# Designing a minibinder for an HD-GYP domain-containing protein

The target is an HD-GYP domain-containing protein from Eubacteriales.

Target sequence: MNSERSGKNKYDDRSTLVKTIAELSDYLYLNNAKAAINIIDELIPVCIDKTLEELRSPIIKFINQKIYRELKHAKRVSVLAGELANSLSYSHEVIKDIEIGGFMHDLGKLFIDETILYKEEYLSTEEWKTIQKHASIGASLLSMSQYSRFIPMAEQHHERWDGMGYPNGLSGSAIHFSARLISIVDAYDAMICNRSYQKCITPFLAMEEIYRCSGTQFDPDMAAVFINQFFEHSIQPDKHSRYYNNCDQFYNKKY

Starting binder: MFKLSEKGSKRMDRFNEEFKEQLEEAEKNGTEEEREEAREEYARFKKIYDFVKEQKKKQKKEE

Predicted complex (target, then binder):
Amino acid sequence: MNSERSGKNKYDDRSTLVKTIAELSDYLYLNNAKAAINIIDELIPVCIDKTLEELRSPIIKFINQKIYRELKHAKRVSVLAGELANSLSYSHEVIKDIEIGGFMHDLGKLFIDETILYKEEYLSTEEWKTIQKHASIGASLLSMSQYSRFIPMAEQHHERWDGMGYPNGLSGSAIHFSARLISIVDAYDAMICNRSYQKCITPFLAMEEIYRCSGTQFDPDMAAVFINQFFEHSIQPDKHSRYYNNCDQFYNKKY
Amino acid sequence: MFKLSEKGSKRMDRFNEEFKEQLEEAEKNGTEEEREEAREEYARFKKIYDFVKEQKKKQKKEE
């Protein structure tokens, strides 16, 4: 489909991505990184038809040594996204797309330097800009194939409802609905799972944070559904909440 | 406009009742520290509760 007269200067987004992959392939030849890209292309159709636990090829295990934490995050976000999409009453077909897009939302991290991506210390302005590129890189990777319908979840999941996000500063309903959904569950997963040696917060404290950021970071209507869904599946408040000192005393002091 | 689940709404109502009961118990029989903690805990939950309930009211008005 590429035309030498595409109307873009010789460097359109797809051409730039292909060139970048080719240069990285030359560098990563000895590290099997080209196989990693091909595995991701093979995984997307399998995610449509199978559980994530069935994705156990030896090559995925090799990549897991390098991005294990990100794969686990991708799996959890995919599940959480499907649950929220169901609570938002999207069709089965849309829910499946959201699950796949949720799994792939951070695909661009494959091209971020691991020493920056997993740095435990303060990030410089340049390091922060480098990490932010995963949104645009993920969109570019998905644009090369039949996976273009998943682009919004990779590109826009860090846009903020108030327009202060990245990469384009989209606000409100200009942000694709699937990206607004992913933004909530991605933030929730980051809060409850240890990704940088910081202590997790409890799911109850995460609901408070999601409420606090509703209308700024998050679509307030979707946030309300997520919170309501959380309480639908909860039996009682989290007994181990750091938010509530002596939570066991409080809930056991009855009566 | 998205529909809020009735099961979630009912469970939030139950949590609101439980926090109120625990606050009432702390007010009657607790130390001052226990009373302050119960008030703060309920106040934080109440903000979440009211936010979700307001969204549900918007659904009913639009129908």

All structures and outcomes described here are predictions from a structural model, plausible but untested by experiment.

## The binder's helices against target Glu208, Asn228 and Phe231

The first candidate puts histidine in place of Arg44, in the binder's second helix, and is computed to be strongly unfavorable relative to the template, meaning the best design so far. Arginine forms a salt bridge with the target's Glu208. Histidine still hydrogen-bonds to that glutamate, but it is shorter and usually uncharged. The binder shifts, and its Ile48 and Phe51 lose some of their contacts, suggesting that arginine's reach and charge help position the helix.

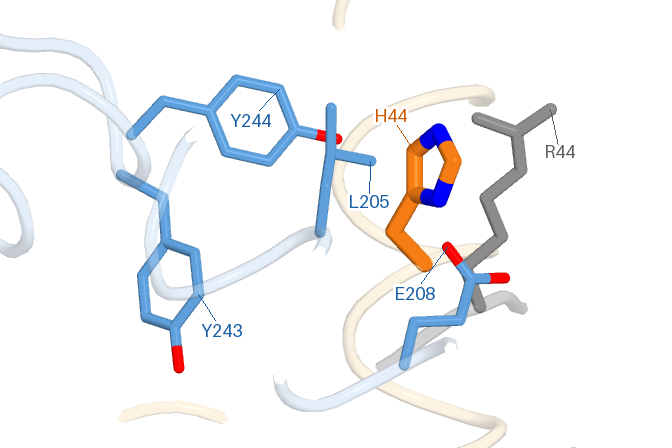
Histidine (orange) in place of Arg44 (gray), with target residues including Glu208 and Tyr243 in blue. In every panel, a dashed line is a polar contact in that particular model; the discussion ignores those that don't recur across predictions.

Asparagine in place of Gly8, in the binder's first helix, gives a large predicted loss. Glycine only grazes the target's Asn228, Phe231 and Glu232, yet with asparagine the binder can no longer be placed reliably. A position with little contact may still matter because it leaves room for the two proteins to approach.

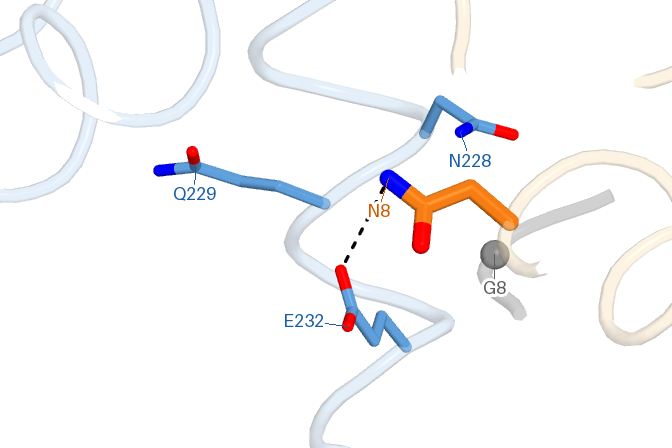
Asparagine in place of Gly8, near target Asn228 and Glu232.

Glutamine in place of Glu41, together with threonine in place of Ile48, is computed to be highly unfavorable. On the template's second helix, Glu41 touches the target's Tyr244, while Ile48 nestles among target Glu208, Tyr211 and Ile227. The candidate's binding arrangement is uncertain. A smaller, polar threonine may suit that largely hydrophobic site poorly, but the two changes cannot be separated.

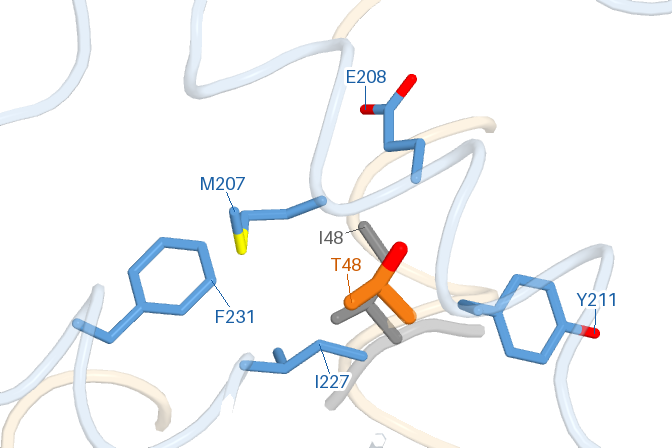
Threonine in place of Ile48, near target Glu208, Tyr211 and Ile227.

With glutamine in place of Phe45, the predicted loss is large. This second-helix phenylalanine lies against the target's Phe204 and Phe231, and without it no dependable complex emerges. A flexible, polar amide is probably a poor substitute for a ring in this aromatic cluster.

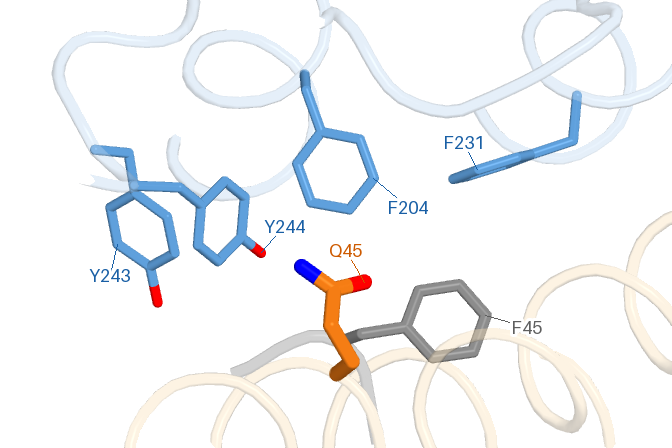
Glutamine in place of Phe45, overlaid on the template's pose beside target Phe204 and Phe231.

Phenylalanine in place of Arg44 is computed to be strongly unfavorable. The ring cannot form arginine's salt bridge to the target's Glu208, and the binder's position becomes unclear. Taken with the histidine candidate, this suggests that the site calls for a long, positively charged side chain.

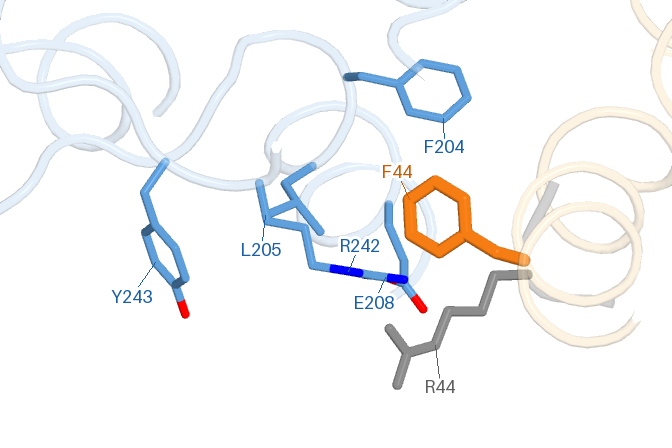
Phenylalanine in place of Arg44, near target Phe204 and Glu208.

The next candidate has leucine in place of Met12 and serine in place of Glu40, and is computed to be about neutral, so the template stays. On the first helix, leucine rests against the target's Phe231 as methionine does, consistent with their similar size and hydrophobicity. Binder position 40 makes no lasting contact with either side chain. The binder's Ile48 loses touch with target Ile227, at no evident overall cost.

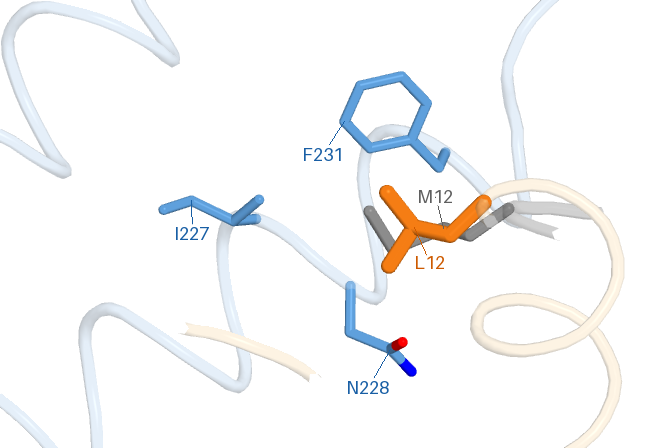
Leucine in place of Met12, near target Ile227, Asn228 and Phe231.

Histidine in place of Ser5, combined with tyrosine in place of Ile48, brings a large predicted loss. Ser5, in the binder's opening loop, makes a backbone hydrogen bond to the target's Asn228 and also hydrogen-bonds to its Glu232. The candidate yields no trustworthy arrangement to inspect. Histidine could disrupt those bonds, tyrosine could crowd the space by target Tyr211 and Ile227, or both could happen.

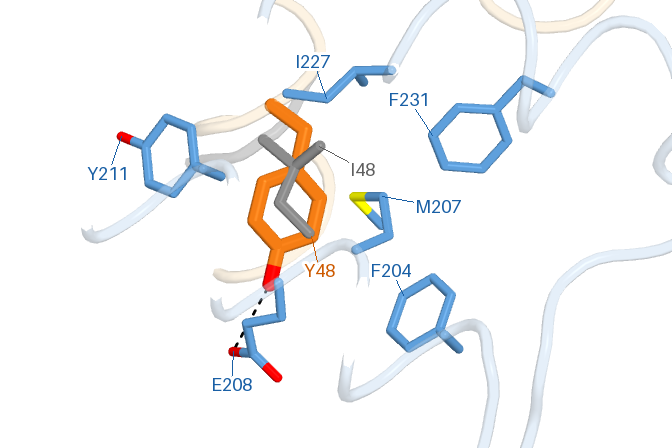
Tyrosine in place of Ile48, near target Met207, Tyr211 and Ile227.

Histidine in place of Gly8 is computed to be highly unfavorable. The new side chain hydrogen-bonds to the target's Asn228 and touches its Glu232. However, the binder's Ser5 loses its bonds to those same residues, and its Lys7 also parts from Glu232. Farther away, binder Glu62 comes close to the like-charged target Asp221. Both replacements for glycine fit the idea that added bulk here disturbs the neighbors.

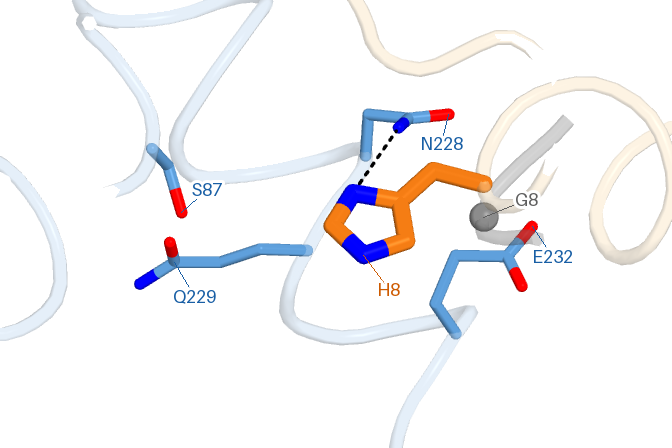
Histidine in place of Gly8, near target Asn228, Gln229 and Glu232.

Pairing isoleucine in place of Glu25 with glutamate in place of Ile48 produces a large predicted loss, and the complex cannot be modelled with confidence. The binder's Glu25 has no consistent target contact, so suspicion falls on position 48, though without proof. Glutamate there would bring a negative charge into a hydrophobic site beside the target's acidic Glu208.

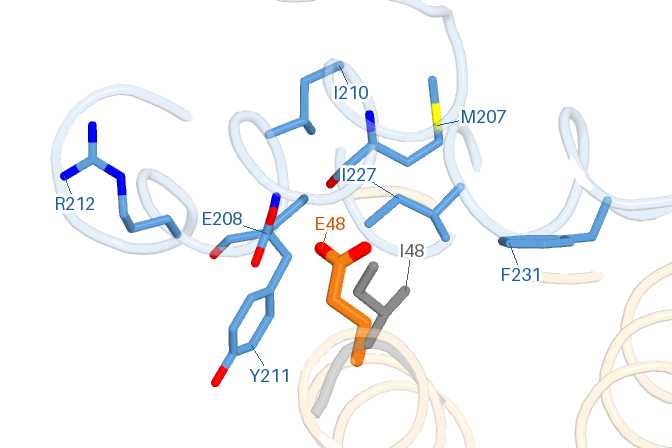
Glutamate in place of Ile48, overlaid on the template's pose near target Glu208, Tyr211 and Ile227.

Valine in place of Met12 is computed to be strongly unfavorable. Valine still touches the target's Phe231, but the second helix's contacts rearrange: binder Ile48 trades target Ile227 for Phe231, while binder Phe51 and Val52 leave target Pro220 and Ile227, respectively. Since leucine is tolerated, hydrophobicity alone seems insufficient. Valine is shorter and branches next to the backbone, which may impair both the fit and the helix.

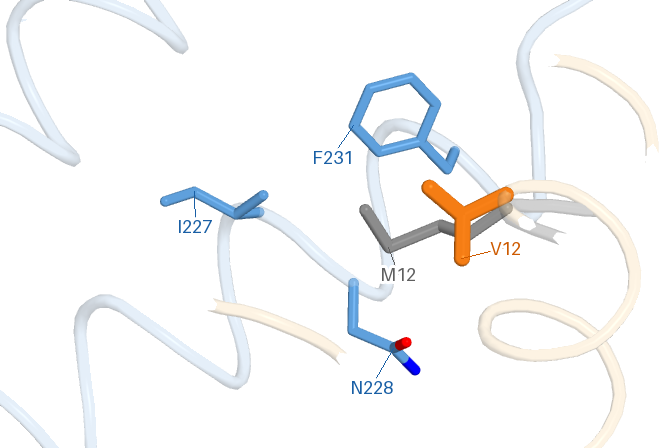
Valine in place of Met12, near target Ile227 and Phe231.

## The target loop around Pro237

Phenylalanine in place of Glu18 gives a predicted gain, and this candidate becomes the template. The first-helix glutamate only brushes the target's Pro237, whereas the ring lies against Pro237, Ser241 and Phe250. The binder's Arg11 also picks up target Gln236, and its Phe15 reaches target Tyr251. Proline and phenylalanine both offer good surfaces for an aromatic ring, so the gain plausibly comes from covering a nonpolar patch that glutamate leaves unused.

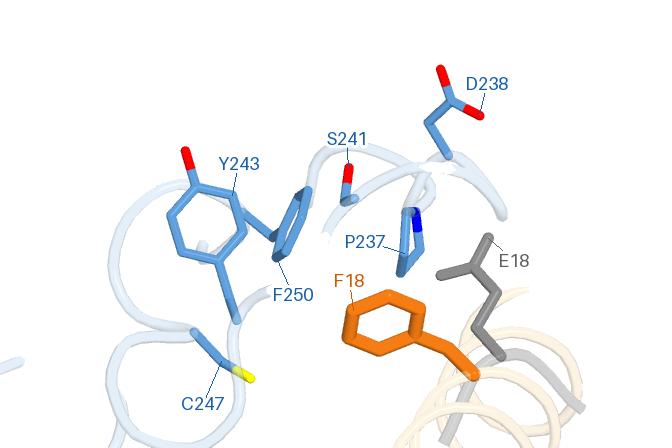
Phenylalanine in place of Glu18, near target Pro237, Ser241 and Phe250.

One helical turn away, tryptophan in place of Phe15 is computed to be highly unfavorable. It keeps the target's Phe231 and Pro237 as partners and hydrogen-bonds to Ser234, but gives up Phe250 and Tyr251. The binder's Ile48 also separates from target Ile227. The larger ring system apparently fits less well, and a new hydrogen bond does not seem to repay the lost aromatic contacts.

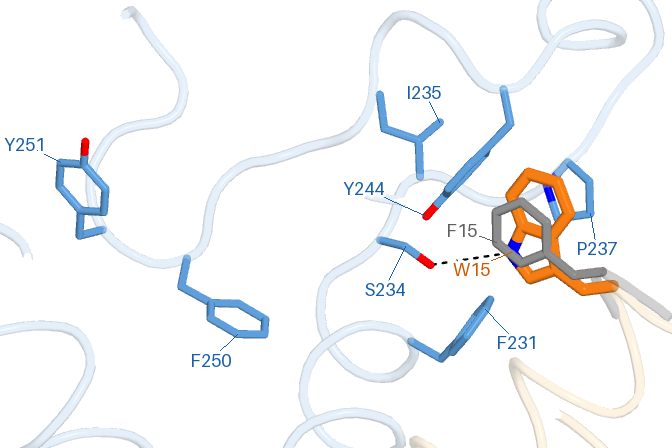
Tryptophan in place of Phe15, near target Phe231, Ser234, Pro237 and Phe250.

## Around target Asp221 and Gln236

Leucine in place of Phe2, along with leucine in place of Ala26, results in a predicted loss. From the binder's opening loop, Phe2 contacts the target's Leu88, Asp221 and Met222. Leucine keeps Asp221 and meets Val225, but misses Leu88 and Met222. Elsewhere, binder Glu41 gains target Cys247 and binder Val52 loses target Asn228. Position 26 has no stable target contact in either design, so removing the ring is the likelier cause, although it is not tested alone.

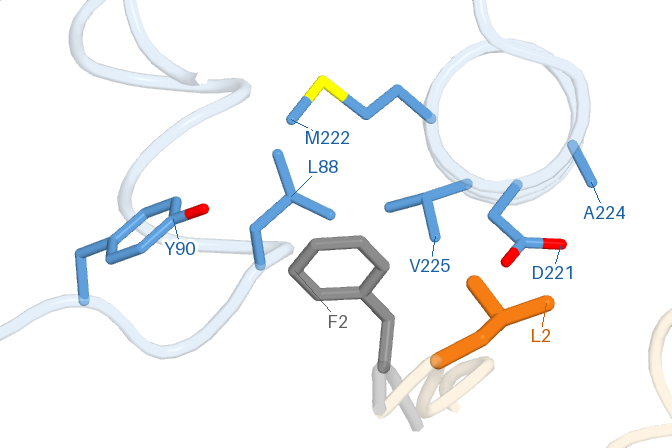
Leucine in place of Phe2, near target Leu88, Asp221, Met222 and Val225.

A candidate with glutamate in place of Arg14 and tyrosine in place of Gln55 is computed to be favorable, and both changes join Phe18 in the template. On the first helix, Glu14 touches the target's Gln236 as arginine does, and nearby binder Arg11 gains target Ile235. On the second, Tyr55 keeps glutamine's contact with target Ala224 and extends to Asp221. The broad ring may cover this surface better, but the charge reversal at position 14 could also contribute, so the credit belongs to the pair.

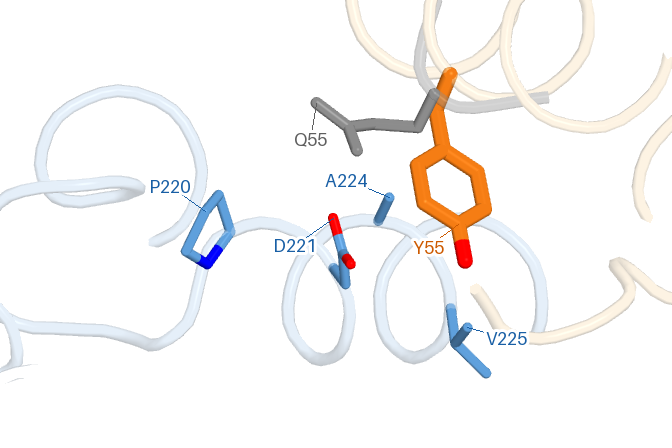
Tyrosine in place of Gln55, near target Asp221 and Ala224.

Arginine in place of Glu41, plus arginine in place of Lys58, leaves the prediction essentially unchanged, and neither is kept. Of these second-helix residues, Arg58 forms a salt bridge with the target's Asp221, while Arg41 gives up glutamate's contact with target Cys247. The binder's Phe15 also loses target Tyr251, and its Gln22 and Ala26 lose target Tyr244. Gains at one end of the interface may cancel losses at the other.

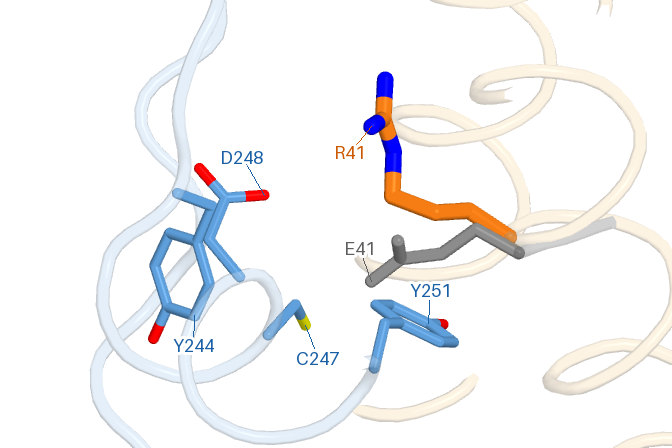
Arginine in place of Glu41, near target Tyr244, Cys247 and Asp248.

## The target helices at Glu232 and Tyr211

With tyrosine in place of Ser5 and methionine in place of Glu34, the candidate is computed to be unfavorable. Neither new side chain engages the target consistently, so serine's hydrogen bonds to target Asn228 and Glu232 disappear, as does the second-helix glutamate's contact with target Tyr244. Other contacts shift both ways, including a new salt bridge from binder Lys58 to target Asp221. The missing hydrogen bonds are a plausible cause, but the other change may share the blame.

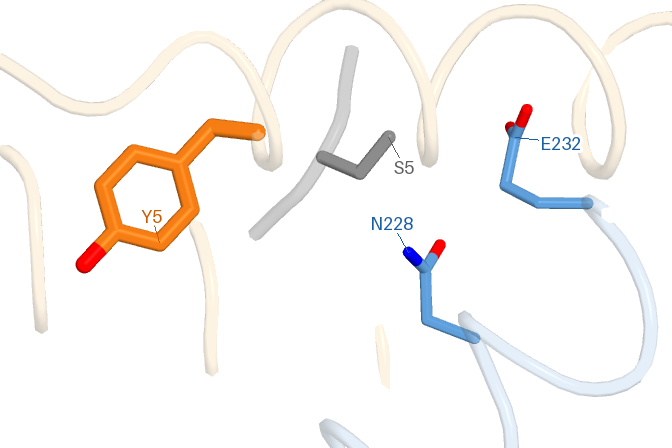
Tyrosine in place of Ser5, near target Asn228 and Glu232.

Valine in place of Ile48 makes no appreciable predicted difference, and the template keeps isoleucine. One carbon smaller, valine retains the target's Met207, Tyr211 and Ile227 but no longer reaches Phe204 or Glu208. Binder Ala26 also loses target Tyr244. A branched hydrocarbon that fills the middle of this site appears to be enough.

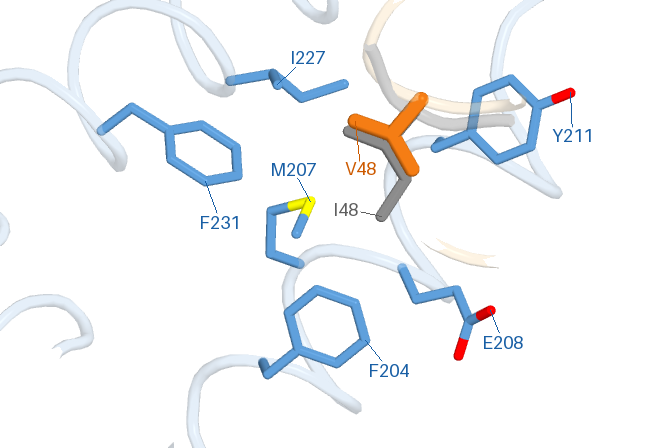
Valine in place of Ile48, near target Met207, Tyr211 and Ile227.

## The whole interface

The best design carries glutamate in place of Arg14, phenylalanine in place of Glu18 and tyrosine in place of Gln55, which together give a large predicted gain over the start.

Final binder: MFKLSEKGSKRMDEFNEFFKEQLEEAEKNGTEEEREEAREEYARFKKIYDFVKEYKKKQKKEE

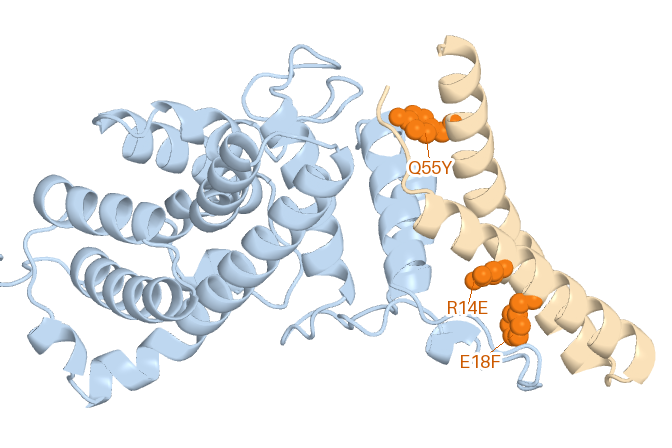
The final complex, with the target in pale blue, the binder in pale orange and the changed side chains Glu14, Phe18 and Tyr55 as orange spheres.

The predictions favor a binder with a closely fitted hydrophobic face. Phenylalanines at binder positions 15 and 18 cover the target's Pro237 and Phe250, while Phe45 and either methionine or leucine at position 12 meet target Phe231. Isoleucine or valine at position 48 fills the site by target Tyr211 and Ile227, flanked by binder Phe51 and Val52, which no candidate varies. Among polar contacts, the predictions favor arginine at position 44, opposite target Glu208. They also favor glycine at position 8, apparently leaving binder Ser5 free to bond with target Asn228 and Glu232. Support for the binder's Phe2, for Ser5 itself and for Glu14 with Tyr55 rests on paired changes and is less certain.

In the binder, the predictions argue against added bulk at position 8, valine at 12, tryptophan at 15, an uncharged ring at 44 and a polar amide at 45. More tentatively, they disfavor large rings at 5 and polar, charged or oversized side chains at 48. Added contact looks most promising where it covers unused nonpolar target surface and leaves the existing hydrogen bonds and aromatic contacts intact.